# Interface chemistry of a minibinder against an ASCH domain

A surface that mixes aromatic rings, charged side chains and exposed backbone poses a problem of matching: a binder must cover the rings without leaving nearby polar groups stripped of both water and partners. The site examined here, on an ASCH domain-containing protein from Flavobacteriaceae, was of this kind. All structures and effects on binding described below were predicted by computer, and none was measured in the laboratory.

Target sequence: METLHLTLKKKWFDMILSGEKKEEYREVKDYWMKRLAGIQGCGTSYNFTLLCNAENKCKEYSTIVFKNGYSKDAPTIIIECKGIEVKEGKKQWGAPNYRVFAIKLGKIIETKNCALAGN

Starting binder, 74 residues: NLLDRLKKIVKKQGMKDVTFDPEKKTFTFYTDHNGKIKSESVKYKDFEKVAKEAKDSEEKFVDMVMDLKWNAMN

A model of the two together, with the target as the first chain:
């Protein structure tokens, strides 16, 4: 059972907490290709195109832990992962105009310190 | 020192720079996004926590830096 740990700024964290935002995004470049798909990047658009055509190479995570910041008591969401695909995301959820890793979200399993994050 | 270590890490990951403000005790990470400089900041106190979790490798530092890069741009 694999868990993905990500840190979000408040805007996107709050949208996930409310259930409005159903996906989180990361760029399809060397670091994230290695972390999310186990693919060593070579810095060419060809590797990006091949990854997009082979979306099933993304790792299977069961759970995601989102934190709003790095403090000891940072607000935290533990949520189901419904899979990762390469696609154009939704701008209202923070996606740029190009294809990204789209990390699909399921049900919230647990939250920690979120009442204090309401500032 | 810690700032020099962070400068090496961010350069390896393709970021522009990292600076430290001693009055605010805050690191600011800079990235070039489509020709524009974007930044994101983290307090030293919070960064120390990540450093404890990464005692055996730089991997946790790199994970933090790459989230900061994304958050600065989007």
């Amino acid at each position: 059972m694999e868990t993905l740990h990500l840190t979000l700024k408040k805007k996107w964290f709050d949208m996930i907490l409310s259930g409005e935002k159903k996906e989180e995004y990361r760029e399809v470049k060397d670091y994230w290709m290695k972390r999310l798909a186990g693919i060593q990047g070579c810095g060419t658009s060809y590797n990006f195109t091949l990854l997009c055509n082979a979306e099933n190479k993304c790792k299977e995570y069961s759970t995601i832990v989102f934190k709003n910041g790095y403090s000891k008591d940072a607000p935290t969401i533990i949520i189901e992962c419904k899979g990762i695909e390469v696609k154009e995301g939704k701008k209202q959820w923070g996606a740029p105009n190009y294809r990204v890793f789209a990390i699909k979200l399921g049900k919230i399993i647990e939250t920690k310190n979120c009442a204090l994050a309401g500032n | 020192n810690l700032l020099d270590r962070l400068k090496k890490i961010v350069k390896k990951q393709g970021m522009k720079d990292v600076t430290f403000d001693p009055e605010k005790k805050t690191f600011t990470f800079y990235t070039d996004h489509n020709g524009k400089i974007k930044s994101e900041s983290v307090k030293y106190k919070d960064f120390e926590k990540v450093a404890k979790e990464a005692k055996d490798s730089e991997e946790k530092f790199v994970d933090m830096v790459m989230d900061l890069k994304w958050n600065a741009m989007n």

Each candidate was made by mutating the running best, initially the starting design, and was compared with it. All mutations were in the binder.

## The third helix and the C-terminus

The first candidate combined D67M and W70G in the third helix. Asp67 had formed a salt bridge with target Arg26, rested against Leu6 and Thr7, and hydrogen-bonded to the Thr7 backbone. Binder Trp70 had lain against target Tyr25, Arg26, Glu27 and Pro96, bonding to the Tyr25 backbone. Following these mutations, the complex showed severely impaired predicted binding. No reliable binding arrangement emerged. Losing both a charge pair and a large ring probably explained this, although their shares could not be separated.

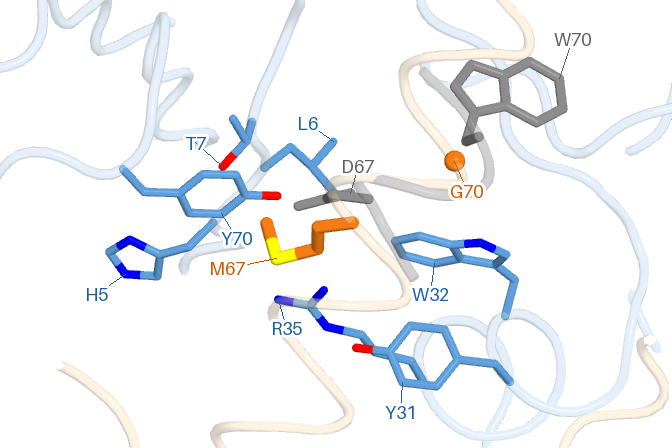
D67M and W70G near target Leu6, Thr7, Tyr31 and Trp32, with old side chains in gray, new ones in orange and target residues in blue. Dashes in these pictures mark polar contacts in a single prediction; some don't hold up in repeat predictions, and the text doesn't count them.

N71Q and N74T came next. Binder Asn71 had hydrogen-bonded to the backbone of target Thr7, and the terminal Asn74 had bonded through its own backbone to target Lys9 and Trp12. The change seemed to hurt predicted binding. Gln71 reached the backbones of both Thr7 and Lys9, while Thr74 kept the Lys9 bond and rested on Trp12 and Gly94. Elsewhere, binder Val42 left target Tyr70 and Met66 left target Trp32, so the local gains may have come with a less favorable overall fit.

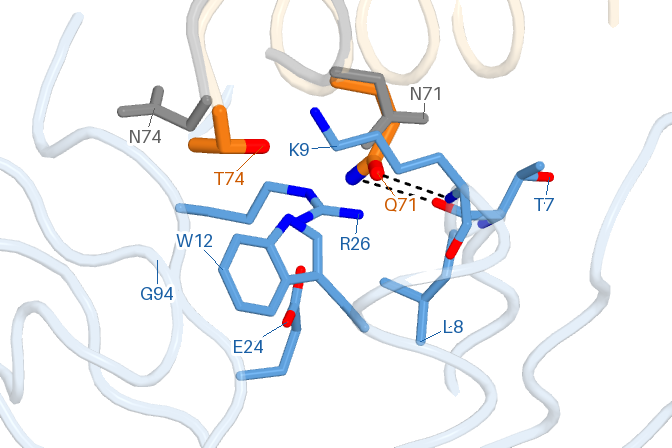
N71Q and N74T beside target Thr7, Leu8, Lys9, Trp12 and Gly94.

K49D was paired with N74Q. Lys49, in the second helix, had only grazed target Lys72, and Asn74 had made its backbone bonds to Lys9 and Trp12. Introduced into the binder, the pair gave an improved predicted affinity and was carried forward. Asp49 settled against Lys72, and Gln74 lay on Trp12, hydrogen-bonding to it and to the target Gly94 backbone. Removing a positive charge near a lysine and lengthening the terminal amide were both plausible contributions.

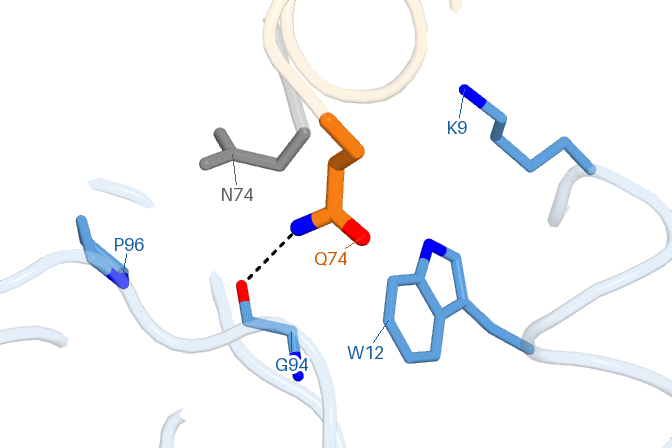
N74Q with target Lys9, Trp12, Gly94 and Pro96.

## The third strand and second helix

The next candidate carried E40R and F47Y. Glu40, on the binder's third strand, had been in marginal contact with target Lys9, while Phe47 in the second helix had leaned on target Tyr70. The verdict from the prediction was that the pair seemed to hurt binding. Arg40 pressed against Lys9, and Tyr47 found no persistent partner. Bringing like charges together may have been costly, but neither mutation was tested alone.

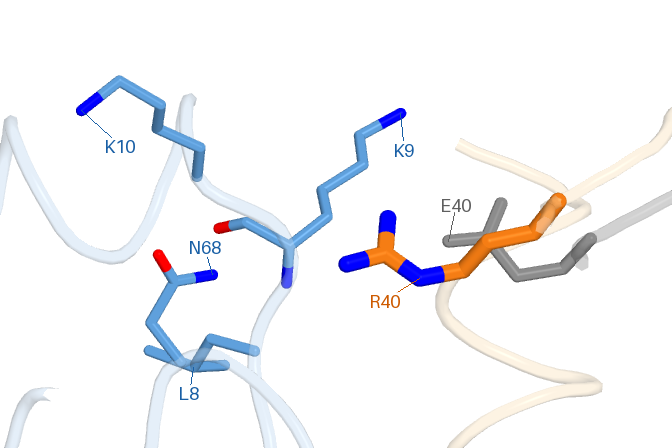
E40R near target Leu8, Lys9, Lys10 and Asn68.

D46H was combined with K69R. Binder Asp46 had shared a backbone-to-backbone hydrogen bond with target Ser71, and Lys69 had formed a salt bridge with target Glu27. The combination appeared detrimental to predicted binding. Arg69 preserved the salt bridge, whereas His46 lost the Ser71 bond and only brushed target Tyr70, which Phe47 also left. This hinted at a poorer fit against that target loop, without clearing the arginine.

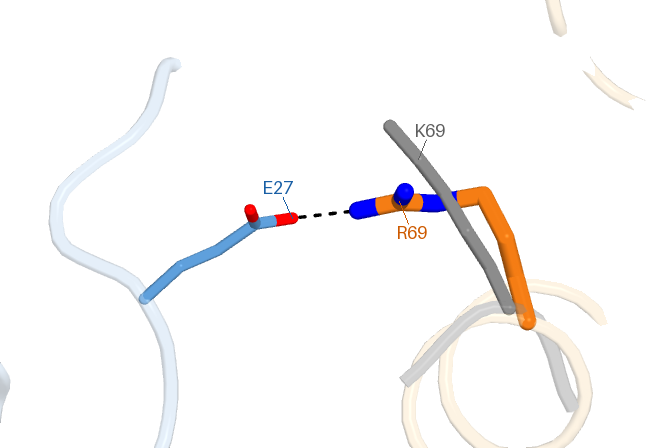
K69R opposite target Glu27.

F47L and A54S altered the phenylalanine that lay on target Tyr70 and a loop alanine with no lasting target contact. Following these mutations, the complex showed improved predicted binding, and the candidate became the running best. Neither new residue touched the target consistently. Binder Asp46 traded its backbone bond for packing against target Tyr70 and Ser71, and Asp67 gained contact with target Leu6. Any benefit was probably indirect, since the contacts at the mutated positions did not explain it.

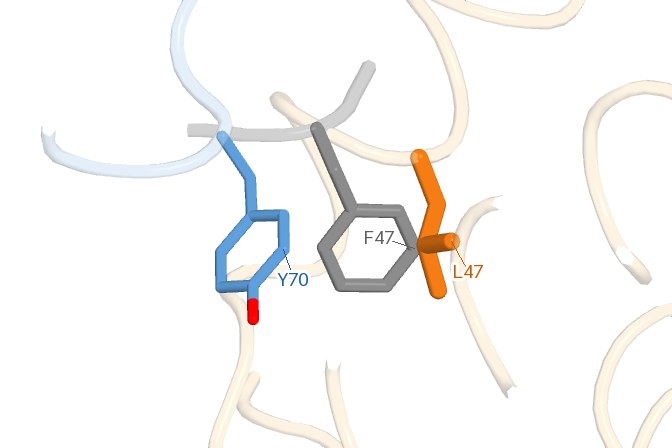
F47L in relation to target Tyr70.

## The C-terminal residue and the Tyr70–Lys72 loop of the target

L68I was tried together with Q74N. Binder Leu68 had rested on target Tyr70, while Gln74 had lain on target Trp12 and bonded to the Gly94 backbone. The change seemed to do essentially nothing to predicted binding and was not kept. Ile68 still met Tyr70; Asn74 made a backbone hydrogen bond to Trp12 but did not reach Gly94. The mutations could each have been neutral, or their effects could have cancelled.

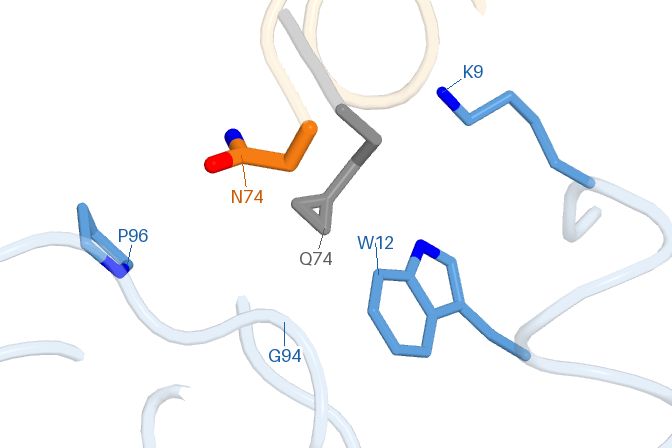
Q74N with target Lys9, Trp12, Gly94 and Pro96.

E53D shortened an acidic side chain in the second helix that had scarcely reached target Lys72. Introduced into the binder, it left the predicted affinity about the same and was not adopted. Asp53 did form a salt bridge with Lys72. Exposed charge pairs compete with water and restrain flexible side chains, which may be why this one brought no clear gain.

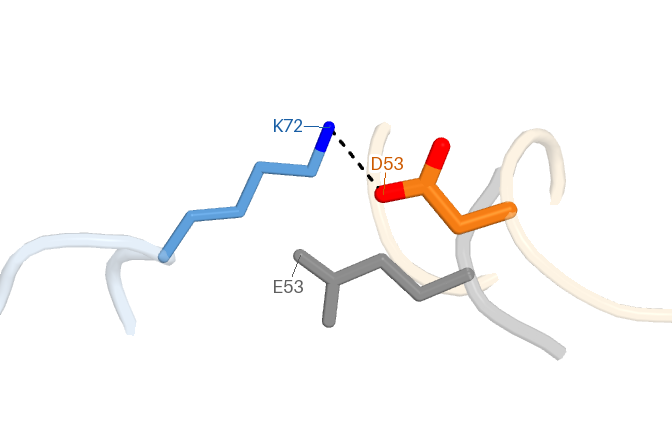
E53D beside target Lys72.

Q74R replaced the terminal glutamine, which had contacted target Trp12 and the Gly94 backbone. By the prediction, this mutation seemed to hurt binding. Arg74 kept both contacts and added a salt bridge with target Glu24, but it also approached the positive charges of target Lys21 and Arg26. Repulsion may have outweighed the new pairing, and binder Val42 and Val62 also lost their hold on target Tyr70 and Tyr31, respectively.

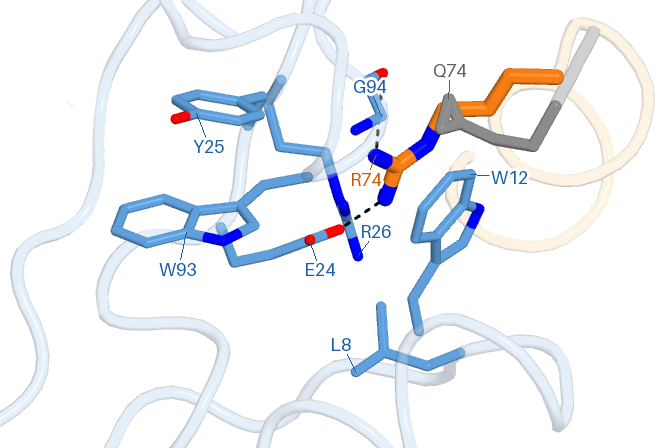
Q74R among target Trp12, Glu24, Arg26 and Gly94.

D49S removed a carboxylate that, in the running best, made only slight contact with target Lys72. The mutation appeared detrimental to predicted binding. Ser49 just grazed target Tyr70, while packing was lost between binder Val42 and that tyrosine, Asp46 and target Ser71, and Met66 and target Trp32. Together with the earlier candidate containing K49D, this suggested that a negative charge here helped position the binder, perhaps by longer-range attraction to Lys72.

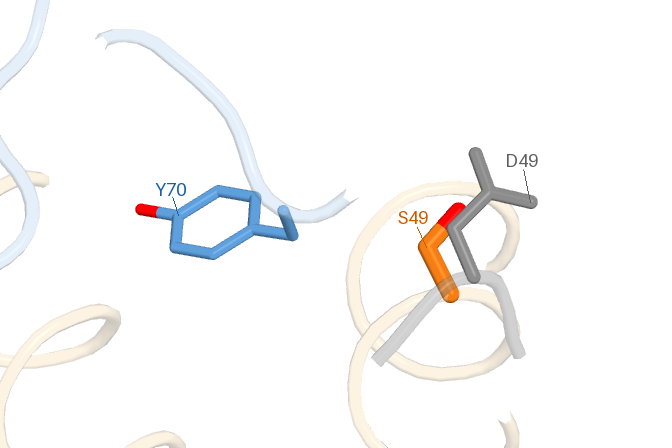
D49S near target Tyr70, with the old binder superimposed on the new pose.

M66F was joined with Q74L. Binder Met66 had spanned target Tyr31 and Trp32, and Gln74 had engaged target Trp12 and Gly94. Following these mutations, the complex showed greatly impaired predicted binding. Phe66 touched Tyr31 alone, and Leu74 made only a backbone bond to target Lys9. A rigid ring may have fitted less well than flexible methionine, and leucine lacked the amide that had bonded to Gly94; either could have contributed.

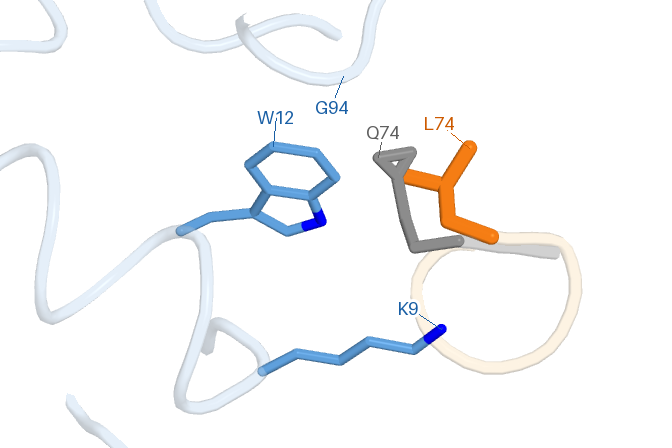
Q74L with target Lys9, Trp12 and Gly94.

L68I was then examined alone, again replacing the leucine that rested on target Tyr70. The change seemed to help predicted binding and was carried forward. Ile68 contacted the same tyrosine, so the contacts offered no direct explanation, though its different branching may have suited the ring better. In retrospect, Q74N had probably offset this gain when the two were combined.

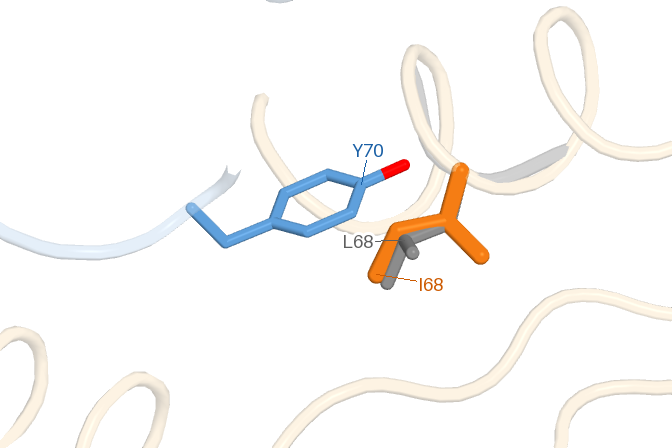
L68I against target Tyr70.

## Contacts with target Tyr70, Glu27 and Tyr31

The following candidate carried E40L and D46P. In the running best, binder Glu40 now lay against target Tyr70 and hydrogen-bonded to it, while Asp46 contacted Tyr70 and Ser71. Introduced into the binder, the pair gave a severely compromised predicted affinity. Leu40 made only glancing contact with Tyr70 and target Lys9, and Pro46 retained Tyr70 but lost Ser71. Leucine could not replace the hydrogen bond, and proline may also have strained the second helix.

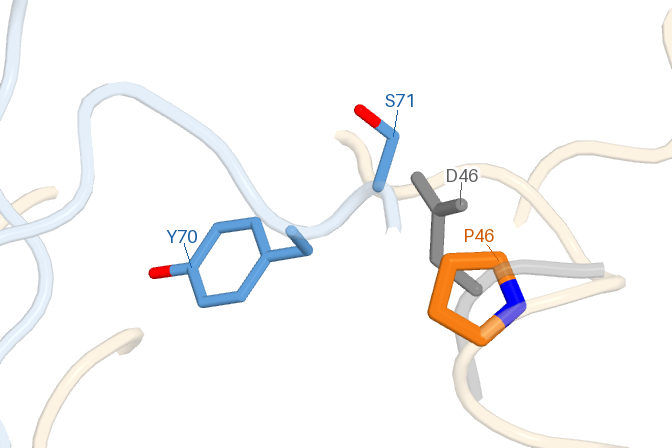
D46P beside target Tyr70 and Ser71.

K69N and W70N changed adjacent positions in the third helix. Lys69 had paired with target Glu27, and binder Trp70 had covered target Tyr25 through Glu27 and Pro96 while bonding to the Tyr25 backbone. The modelled assessment was that the pair seemed to hurt binding. Asn70 preserved the backbone bond but packed only on Arg26, and Asn69 hardly reached Glu27, which binder His33 now engaged. The surviving hydrogen bond apparently could not make up for the lost ring surface and salt bridge.

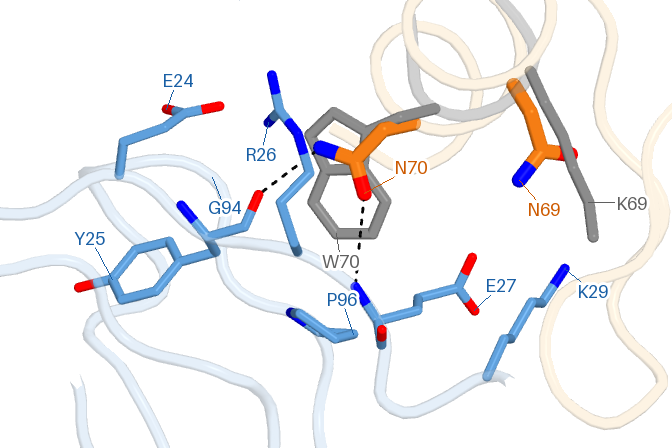
K69N and W70N near target Tyr25, Arg26, Glu27, Lys29 and Pro96.

E40I and Q74V placed branched nonpolar side chains where Glu40 had bonded to target Tyr70 and Gln74 had lain on target Trp12. The pair appeared strongly detrimental to predicted binding. Val74 still touched Trp12 and bonded through its backbone to target Lys9, but Ile40 had no stable contact. Binder Asn71 also lost a hydrogen bond to Tyr70, so the loss of polar partners around that tyrosine was one possible cause.

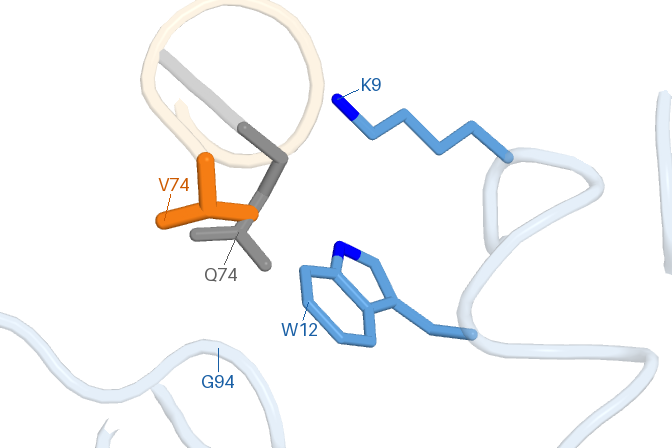
Q74V with target Lys9, Trp12 and Gly94.

V42S and K69S replaced a strand valine that rested on target Tyr70 and the lysine paired with target Glu27. Following these mutations, the complex showed greatly impaired predicted binding. Ser42 only skimmed the tyrosine, and Ser69 made no lasting contact. Serine presumably supplied neither the nonpolar surface nor the charge, and a new salt bridge between binder Asp63 and target Arg35 did not compensate.

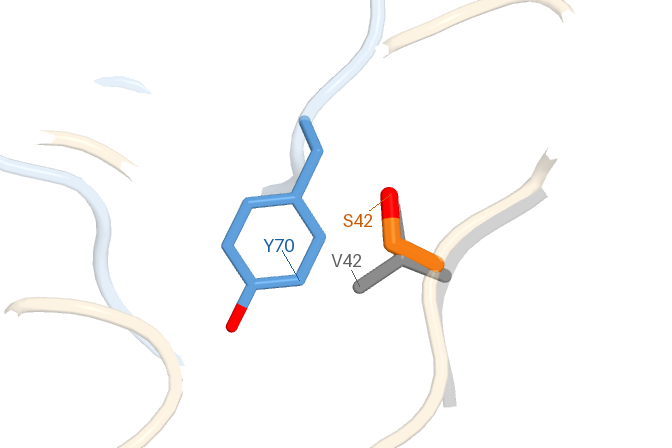
V42S next to target Tyr70.

E40L was also combined with M66F, altering the glutamate bonded to target Tyr70 and the methionine lying on target Tyr31 and Trp32. The change seemed to hurt predicted binding considerably. Phe66 reached both aromatic residues this time, but Leu40 again lost the Tyr70 hydrogen bond. Each mutation had already appeared in another strongly disfavored pair, so both remained suspect and neither was isolated.

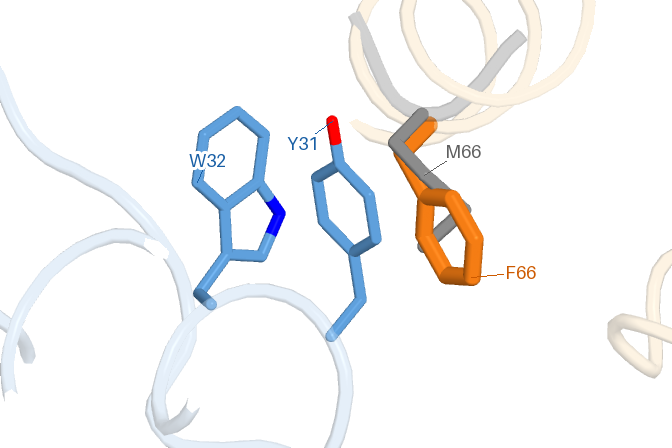
M66F against target Tyr31 and Trp32.

## What the target wants from a binder

The best design overall was the candidate made with L68I alone, which carried F47L, K49D, A54S, L68I and N74Q relative to the start. Its predicted binding was far better than that of the starting design, and its interface was modelled with confidence.

Final sequence: NLLDRLKKIVKKQGMKDVTFDPEKKTFTFYTDHNGKIKSESVKYKDLEDVAKESKDSEEKFVDMVMDIKWNAMQ

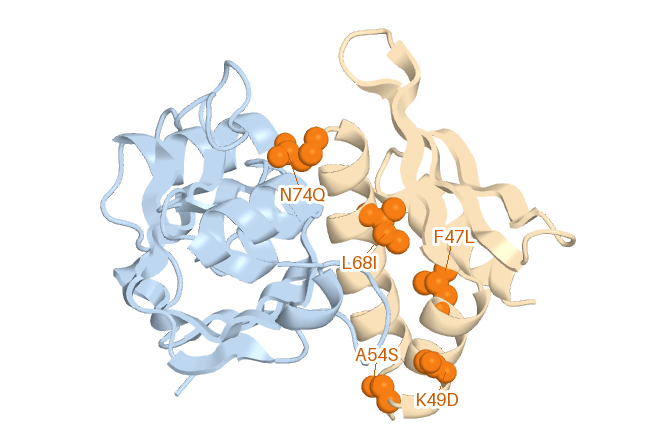
The final complex, with the target in pale blue, the binder in pale orange and side chains that differ from the start as orange spheres.

The predictions favored a third helix with an acid at position 67 facing target Arg26, lysine at 69 facing Glu27, and tryptophan at 70 covering Tyr25 through Glu27 and Pro96. Flexible Met66 lay on target Tyr31 and Trp32, while Asn71 bonded to the target Thr7 backbone. These preferences came from paired mutations, so their individual weights remained uncertain.

Around target Tyr70, the predictions favored nonpolar packing from binder Val42 and Ile68, a hydrogen bond from Glu40, and Asp46 alongside. Single mutations supported isoleucine over leucine at 68, aspartate over serine at 49, and neutral glutamine over arginine at 74, next to target Trp12.

The models argued against positive charge at 74 and, less directly, against nonpolar replacements at 40 or 74, phenylalanine at 66, histidine or proline at 46, and smaller side chains at 42, 69 or 70. An added salt bridge was not in itself enough to improve predicted binding.